Reading a Kinase Surface Through a Nanobody's Side Chains

How does a small protein grip a surface that is greasy in the middle and charged around the edge? That is the problem posed by shikimate kinase from Catonella, an enzyme of the pathway to aromatic amino acids. At this site, target residues Ile45, Phe49, Ala50, Leu113, Val131 and Leu134 offer oily patches, while Asp34, Glu54, Arg58 and Arg138 bring charges that want partners. The binder is a nanobody, numbered sequentially along the chain shown. Each step tests one or more mutations on the incumbent, the best design so far. Every structure here is modelled, and every verdict on binding comes from a computed estimate of the interface, not from an experiment.

Target: MMKNIVLIGFMGSGKTTIGKSLEEKTDMVFVDTDELIEAYEGCKISEIFADKGEAYFRRLENETLKNLLASTDNKVISTGGGIIINQANIPLLKQLGKVFYLRIKPETVLERLEGDKTRPLLIGEDKLVKVEQLMTDRKELYEMAADKTIDTDGLSVSEIVGKILEDFT
Starting nanobody: QVQLQESGGGLVQAGGSLRLSCAASGSLSDYDLVGWYRQAPGKEREFVAAIYKDGSLSYADSVKGRFTISRDNAKNTVYLQMNSLKPEDTAVYYCAVLELLLGRRMYWGQGTQVTVSS

Backbone model:
């Protein structure tokens, strides 16, 4: 039975770009858990946090995964960067399909964030240390959730997609 | 990681005014939300006011028309101007920021007490 491709990793790891490329190259349908949450709630994630709080948002993440489990397969599922914060989500991710951790170095995350026009340039050496610490704190959770880890630094979108499709099939 | 320091709380008579300030260690423009919350004794923390990243403002119904949130990005400071204060505004007021890109969570200050006497 065909299952889903599940992408996990920090924002800036390429989940959306890779996921849309997978959609273009296959008959699979791309979905994004953050977009599903916003559609269900009728508002932006920042508004959910403001009005209903972080614990409520974590429950929405969990329920979104359960709803995806009840839906048809053949999807590329891009997940929010915090999807593994509630560790009850880890077994759900594994049930959904094959979980790929798109791993990148802290330096690459910082470089991609500096290129984002909606975010100001990060300033100072302390930014790299903060990014490194956050990534270290979550590394074990991503690794627990992943069926495969792909080190993406130095690879093209086409190369990463190729690795995913080779392992998936 | 994020450091937030509130100030400006104190004791005030009903009908009076206070201005709260919150100094951030990083750039306020990096956050998806900068806001104020409050917690009265025995109650849950509740939303008061926020500035979203796109500049839009939101207020709780109980404070609309009386409270004004603002920010000074050059000073990395967010303010809450509180006018026409009522005894029911008595609470610890917390500054908060939301960082969705990497942290994916709220970060909180230590709080400042506001007490409104009748």
């Amino acid at each position: 039975m065909m299952k889903n491709i599940v992408l996990i990793g920090f924002m800036g790891s390429g989940k959306t770009t890779i996921g849309k490329s997978l959609e273009e190259k296959t008959d699979m349908v791309f979905v994004d858990t953050d977009e599903l949450i916003e559609a269900y709630e009728g508002c932006k994630i920042s508004e959910i946090f403001a009005d209903k709080g972080e614990a409520y948002f974590r429950r929405l993440e969990n329920e979104t995964l359960k709803n995806l489990l009840a839906s048809t397969d053949n999807k590329v599922i891009s997940t929010g960067g915090g999807i593994i914060i509630n560790q009850a989500n880890i077994p759900l991710l594994k049930q959904l399909g094959k979980v790929f951790y798109l791993r990148i170095k802290p330096e690459t995350v910082l470089e991609r964030l500096e290129g984002d026009k909606t975010r100001p340039l990060l300033i100072g050496e302390d930014k790299l240390v903060k990014v490194e610490q956050l990534m270290t704190d979550r590394k074990e959770l991503y690794e627990m959730a992943a069926d495969k880890t792909i080190d993406t630094d130095g690879l093209s979108v086409s190369e990463i997609v190729g690795k995913i499709l080779e392992d998936f099939t | 990681q994020v450091q937030l320091q509130e100030s400006g709380g104190g004791l005030v008579q009903a009908g009076g005014s206070l201005r709260l300030s919150c100094a951030a260690s990083g750039s306020l423009s990096d956050y998806d939300l900068v806001g104020w919350y409050r917690q009265a004794p025995g109650k849950e923390r509740e939303f008061v006011a926020a500035i979203y990243k796109d500049g839009s403002l939101s207020y709780a119904d109980s404070v609309k028309g009386r409270f004004t949130i603002s920010r000074d990005n050059a000073k990395n400071t967010v303010y809450l101007q509180m006018n026409s204060l009522k005894p029911e505004d008595t609470a610890v007021y917390y500054c908060a920021v939301l960082e969705l890109l990497l942290g994916r969570r709220m970060y909180w200050g230590q709080g400042t007490q506001v007490t409104v006497s009748s």

Q: Tyr52 sits in CDR2. Should the Y52L variant be considered a downgrade from the incumbent?
A: Yes, a large downgrade is predicted, and the incumbent stays. Tyr52 packs on the target's Ser46, Glu47 and Ala50; with Leu52 the model finds no reliable way to dock. Leucine is smaller and has no aromatic ring, which probably leaves this patch poorly covered.

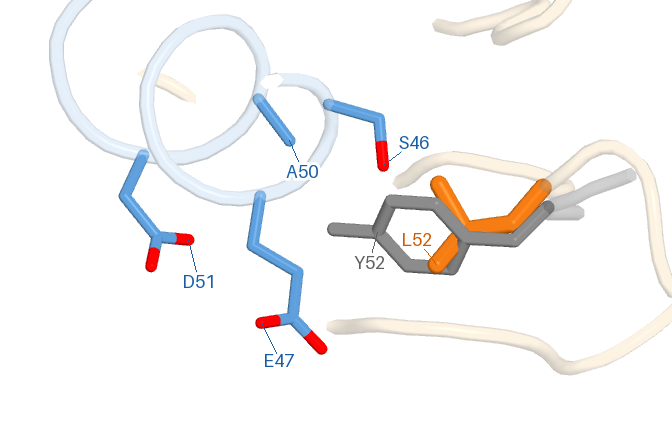
Y52L with the old side chain in gray, the new one in orange and the target's Ser46, Glu47, Ala50 and Asp51 in blue. Here and below, any dashes link polar atoms that lie close in one sampled model; the discussion ignores those that don't recur across predictions.

Q: Does D30N + Y52W + R104W, spread over CDR1, CDR2 and CDR3, sacrifice binding strength?
A: Yes, predicted strength falls sharply, and the incumbent stays. Asp30 has only marginal contact with Pro120, but Arg104 forms a salt bridge with Asp34, packs on Gly81 and Gly82, and bonds to Arg58 through its backbone. The triple variant has no trustworthy pose. Two bulky tryptophans arriving together may not fit, though the step can't say which mutation does the harm.

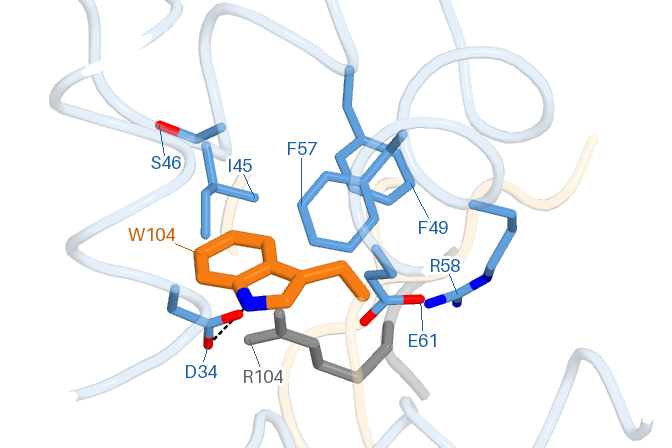
R104W beside target residues Asp34, Ile45, Ser46, Phe49, Phe57, Arg58 and Glu61.

Q: If we swap in L98I + G103D, both in CDR3, does the binder hold onto the target any differently?
A: Yes, it is predicted to lose hold badly, so the incumbent stays. Leu98 packs on Ser46 and Phe49; Ile98 keeps only Phe49. Asp103 keeps the backbone hydrogen bond to Arg138 and even adds a salt bridge to it, plus packing on Leu134. The contacts don't explain so poor a result: a new salt bridge is no guarantee of a better design.

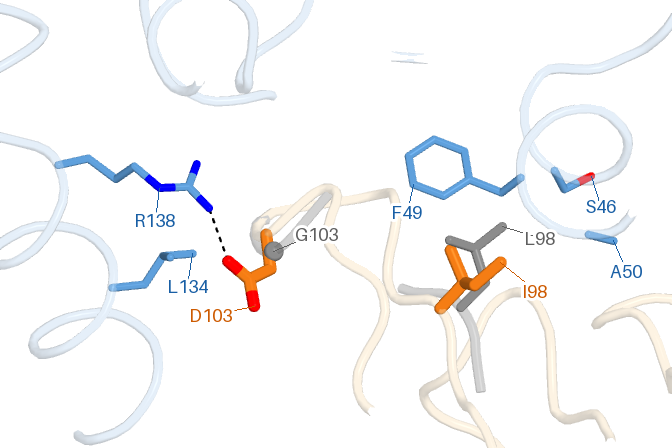
G103D and L98I with target residues Ser46, Phe49, Ala50, Leu134 and Arg138.

Q: Does the S29Y + L102A + M106E variant, changed in CDR1 and twice in CDR3, bind more tightly than the incumbent?
A: No, far less tightly by prediction, and the incumbent stays. Ser29 only grazes Pro120. Leu102, however, packs on Phe10, Val131 and Leu134, and Met106 packs on Phe49 while its backbone bonds to Glu54. The variant yields no dependable pose. Alanine's small size and glutamate's charge both look unsuited to oily surroundings, but the two effects can't be separated.

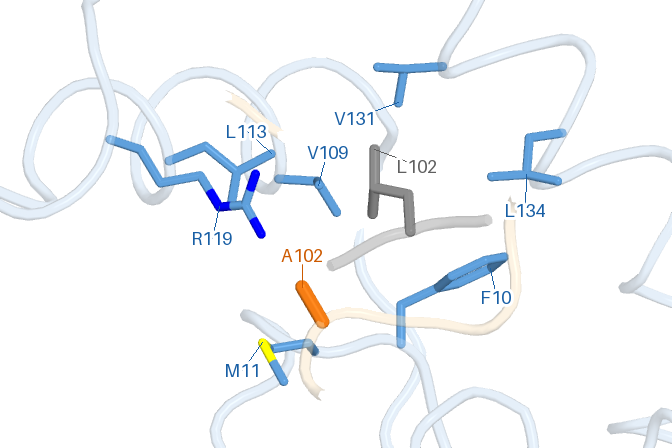
L102A, laid onto the earlier design's pose, near target residues Phe10, Met11, Val109, Leu113, Arg119, Val131 and Leu134.

Q: Is L98S + L101F, again in CDR3, a downgrade from the incumbent?
A: Yes, a large one by prediction, and the incumbent stays. The binder settles in a different pose. Ser98 trades packing on Ser46 and Phe49 for a hydrogen bond to the target's Lys52, while position 101 leaves Met11 and Leu113 for Tyr40, Leu60 and Glu63. Polar serine may weaken the oily anchoring, though either mutation could be responsible.

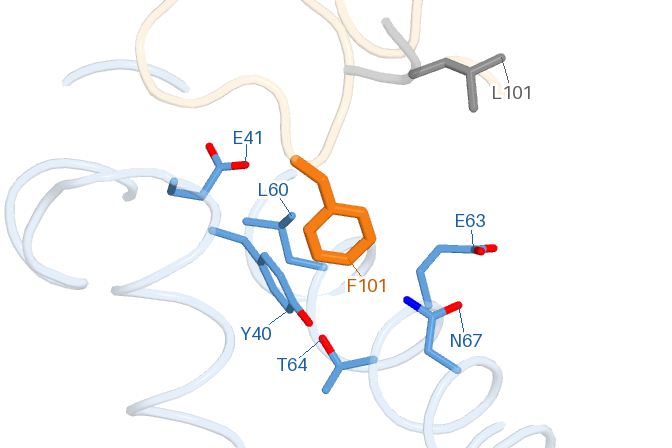
L101F, with the old binder laid onto the new pose, near target residues Tyr40, Glu41, Leu60, Glu63, Thr64 and Asn67.

Q: Does L33F, in CDR1, sacrifice binding strength?
A: No, predicted strength improves, and L33F is carried forward. Leu33 packs on Ala50 alone; Phe33 covers both Phe49 and Ala50. Asp30 also gains a salt bridge with Lys127. The larger aromatic side chain probably buries more of the oily patch.

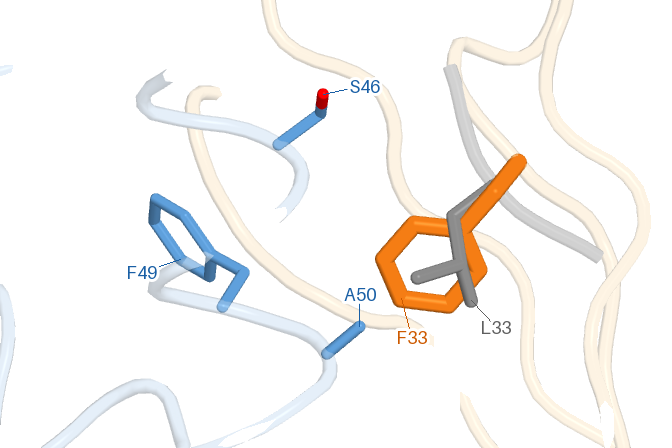
L33F with target residues Ser46, Phe49 and Ala50.

Q: If we swap in D30S + L98I + G103A, does the new incumbent hold on any differently?
A: Yes, it is predicted to lose some hold, and the incumbent stays. Ser30 has no charge to pair with Lys127, a plausible part of the cost. Ile98 keeps Phe49 and trades Ser46 for Ala50, and Ala103 keeps its backbone bond to Arg138. Elsewhere, Phe33 loses Phe49 and Leu102 loses a backbone bond to Arg138. The blame can't be divided.

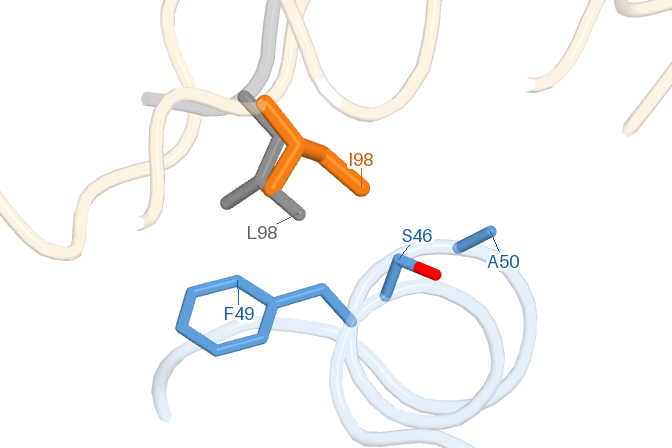
L98I with target residues Ser46, Phe49 and Ala50.

Q: Does the Y52F variant bind more tightly than the incumbent?
A: No, just about as tightly by prediction, so the incumbent stays. Tyr52 packs on Ser46 and Glu47; Phe52 does the same and adds Ala50. The hydroxyl makes no listed hydrogen bond to the target, so losing it probably costs little.

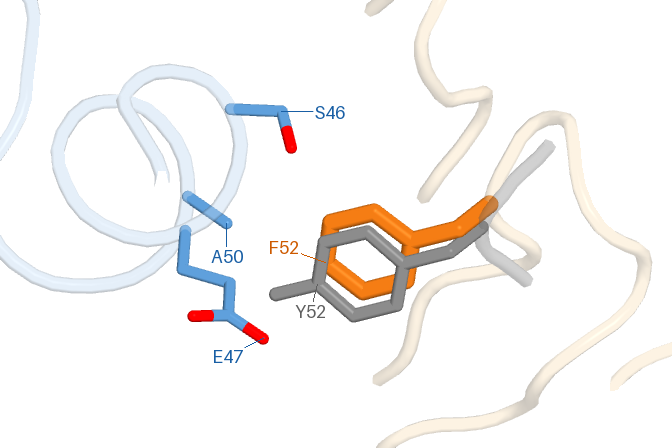
Y52F with target residues Ser46, Glu47 and Ala50.

Q: Is Y52F + R104Y, joining CDR2 and CDR3, a downgrade from the incumbent?
A: No, a predicted upgrade, and both mutations are carried forward. Phe52 again reaches Ala50. Tyr104 replaces the salt bridge to Asp34 with a hydrogen bond, keeps the backbone bond to Arg58, and packs on Phe57, Gly80, Gly81 and Gly82. Leu102 gains Met135, while Leu100 loses Ser46 and Phe49. Since Y52F alone is level, the gain seems to depend on R104Y, perhaps because its ring offers a broad packing surface.

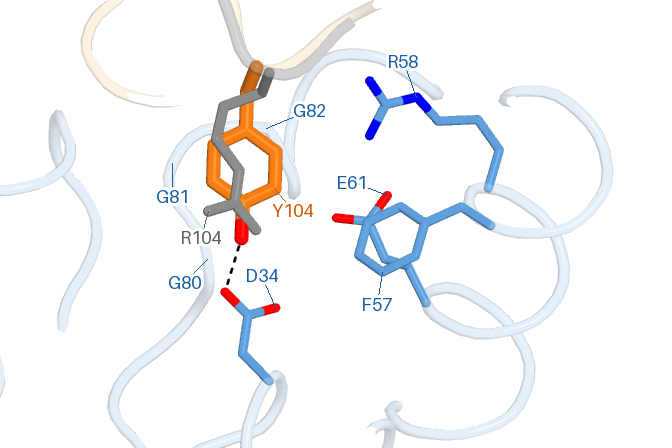
R104Y with target residues Asp34, Phe57, Arg58, Glu61, Gly80, Gly81 and Gly82.

Q: Does Y104G + R105Y + M106L, three neighbours in CDR3, sacrifice binding strength?
A: Yes, a great deal by prediction, and the incumbent stays. Gly104 keeps only the backbone bond to Arg58. Tyr105 loses Arg105's salt bridge with Glu54 and finds no steady contact, and Leu106 hardly reaches Phe49 or Glu54. The pose shifts; a new salt bridge from the binder's Asp54 to Lys44 doesn't rescue it. Losing a ring and a charge together is the likely trouble, with shares unknown.

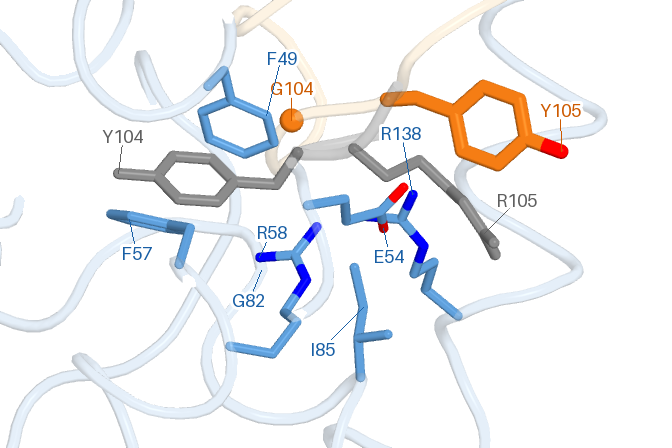
Y104G and R105Y near target residues Phe49, Glu54, Phe57, Arg58, Gly82, Ile85 and Arg138.

Q: If we swap in S29F + L100Y + G103T, one mutation in CDR1 and two in CDR3, does the binder hold on any differently?
A: Yes, it is predicted to hold on better, and all three are carried forward. Position 29 has no steady contact before or after. Leu100 packs only on Ile45, whereas Tyr100 packs on Met11, Asp34, Ile45, Phe49 and Phe57 and hydrogen-bonds to Asp34. Thr103 adds Leu134 and keeps the backbone bond to Arg138. The pose shifts, and Tyr104 swaps Asp34 and Phe57 for Phe10 and the backbone of Met11. Tyrosine's mix of ring and hydroxyl suits the mixed surroundings of position 100, but the step doesn't isolate it.

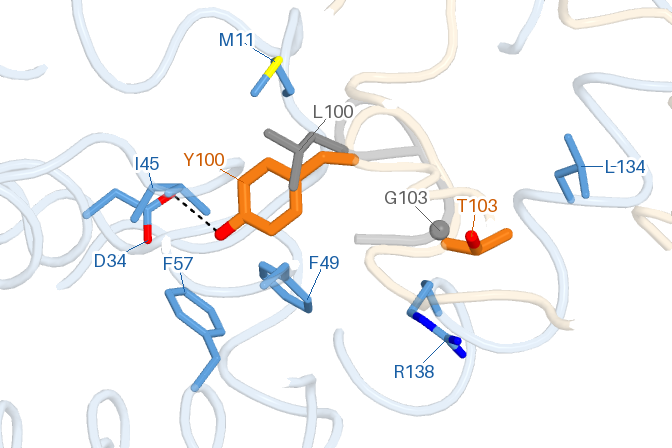
L100Y and G103T with target residues Met11, Asp34, Ile45, Phe49, Phe57, Leu134 and Arg138.

Q: Does the G26S + Y100E + R105G variant bind more tightly than the incumbent?
A: No, far less tightly by prediction, and the incumbent stays. Gly26 has only a faint contact with Lys130. The other two mutations remove Tyr100's wide contacts and Arg105's salt bridge with Glu54, and no credible pose emerges. Glu100 would probably put a negative charge near Asp34, which should repel it, though R105G may matter too.

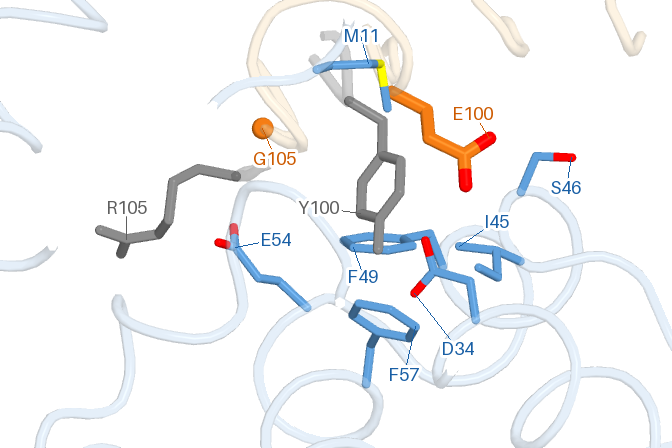
Y100E and R105G near target residues Met11, Asp34, Ile45, Ser46, Phe49, Glu54 and Phe57.

Q: Is F29R + L102Q, in CDR1 and CDR3, a downgrade from the incumbent?
A: Yes, a large one by prediction, and the incumbent stays. Arg29 lies near the target's Arg119, a like charge. Leu102 packs on Phe10, Val131, Leu134 and Met135; Gln102 packs only on Leu113. Polar glutamine probably suits this oily pocket poorly, but the pair isn't separated.

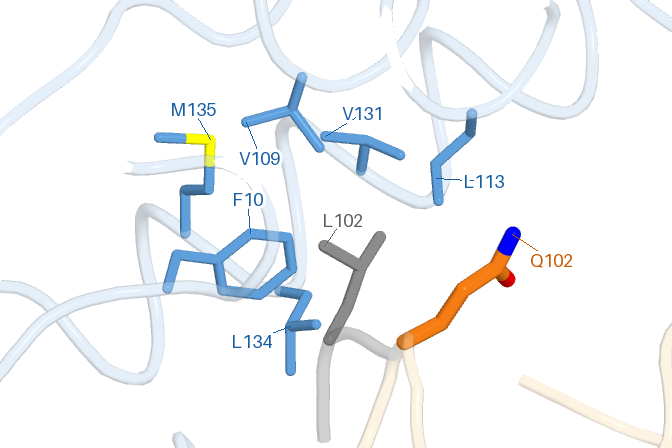
L102Q with target residues Phe10, Val109, Leu113, Val131, Leu134 and Met135.

Q: Does Y100N, alone in CDR3, sacrifice binding strength?
A: Yes, heavily by prediction, and the incumbent stays. Here position 100 is tested by itself, and the model no longer settles on a pose. Asparagine is polar but small and has no ring, so it probably can't replace Tyr100's broad packing.

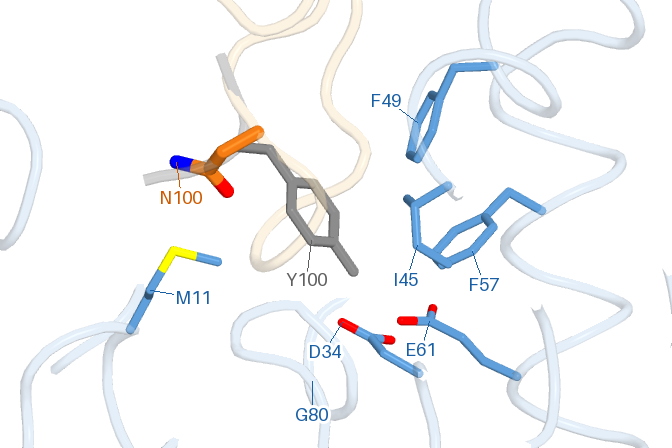
Y100N, laid onto the earlier design's pose, near target residues Met11, Asp34, Ile45, Phe49, Phe57, Glu61 and Gly80.

Q: If we swap in Y100V + M106L, does the binder hold on any differently?
A: Yes, it is predicted to lose much of its hold, and the incumbent stays. Val100 touches only Met11. Leu106 keeps Phe49 and the backbone bond to Glu54 but loses Gly53. Tyr104 returns to Asp34 and Phe57, yet Phe10 loses its contacts with both Leu102 and Tyr104. Valine is probably too small for position 100, with any part played by M106L unresolved.

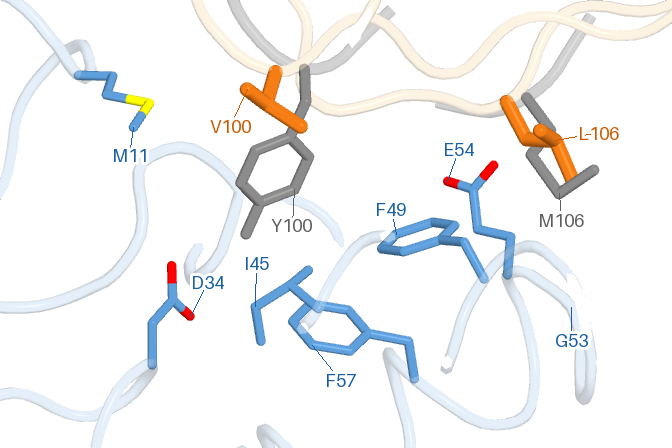
Y100V and M106L with target residues Met11, Asp34, Ile45, Phe49, Gly53, Glu54 and Phe57.

Q: Does the Y100L + Y104N + M106F variant bind more tightly than the incumbent?
A: No, far less tightly by prediction, and the incumbent stays. Leu100 keeps only Phe49. Asn104 hydrogen-bonds to Arg58 but loses Phe10, Met11 and Gly81, and Phe106 keeps Phe49 while losing Gly53. Two tyrosine rings vanish at once, a likely but unseparated cause.

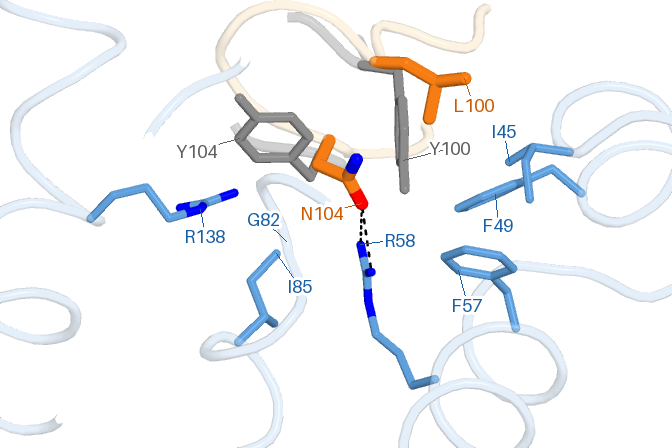
Y104N and Y100L near target residues Ile45, Phe49, Phe57, Arg58, Gly82, Ile85 and Arg138.

Q: Is F33W, in CDR1, a downgrade from the incumbent?
A: Yes, a plain one by prediction, and the incumbent stays. Trp33 keeps Phe33's packing on Ser46, Phe49 and Ala50 and adds a hydrogen bond to the backbone of Ser46, but Phe52 loses Ala50. The larger side chain may crowd its neighbour.

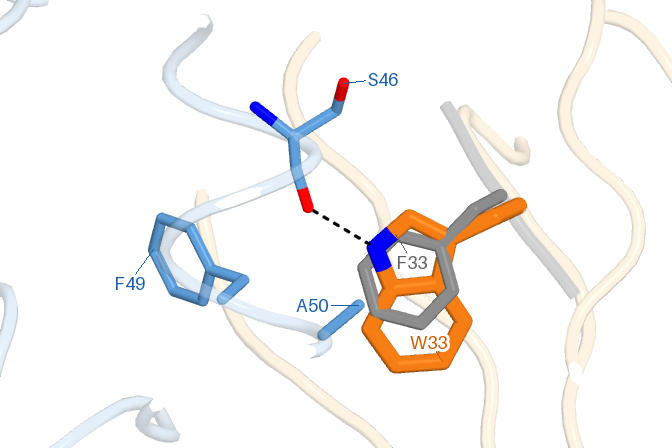
F33W with target residues Ser46, Phe49 and Ala50.

The overall best is therefore the design carrying S29F, L33F, Y52F, L100Y, G103T and R104Y, predicted to be far better than the start.

Final nanobody: QVQLQESGGGLVQAGGSLRLSCAASGSLFDYDFVGWYRQAPGKEREFVAAIFKDGSLSYADSVKGRFTISRDNAKNTVYLQMNSLKPEDTAVYYCAVLEYLLTYRMYWGQGTQVTVSS

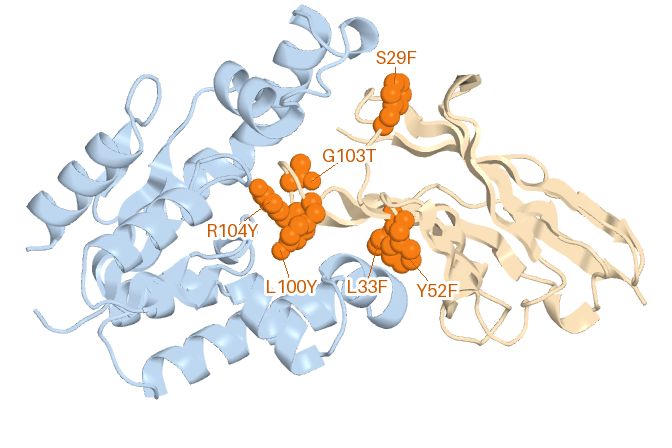
The whole final complex, with the target in pale blue, the binder in pale orange and the side chains that differ from the start as orange spheres.

What, then, does this target want? The predictions favor a phenylalanine at binder position 33, where leucine and tryptophan both do less well, and an aromatic ring of moderate size at 52, where phenylalanine matches tyrosine and leucine fails. Position 100 favors tyrosine, which meets oily residues and Asp34 together; asparagine fails there on its own, and glutamate, valine and leucine fail in company. Tyrosine also looks best at 104, though its rivals were never tested alone. Leucines at 98 and 102, Arg105 facing Glu54, and Met106 against Phe49 are worth keeping, with the caution that their replacements always came with other mutations. Threonine at 103 belongs to a winning set but is unproven alone, and position 29 shows no steady contact to explain any benefit. Avoid shrinking the central rings, placing polar or charged groups against the oily patches, and trusting one new salt bridge to make up for lost packing.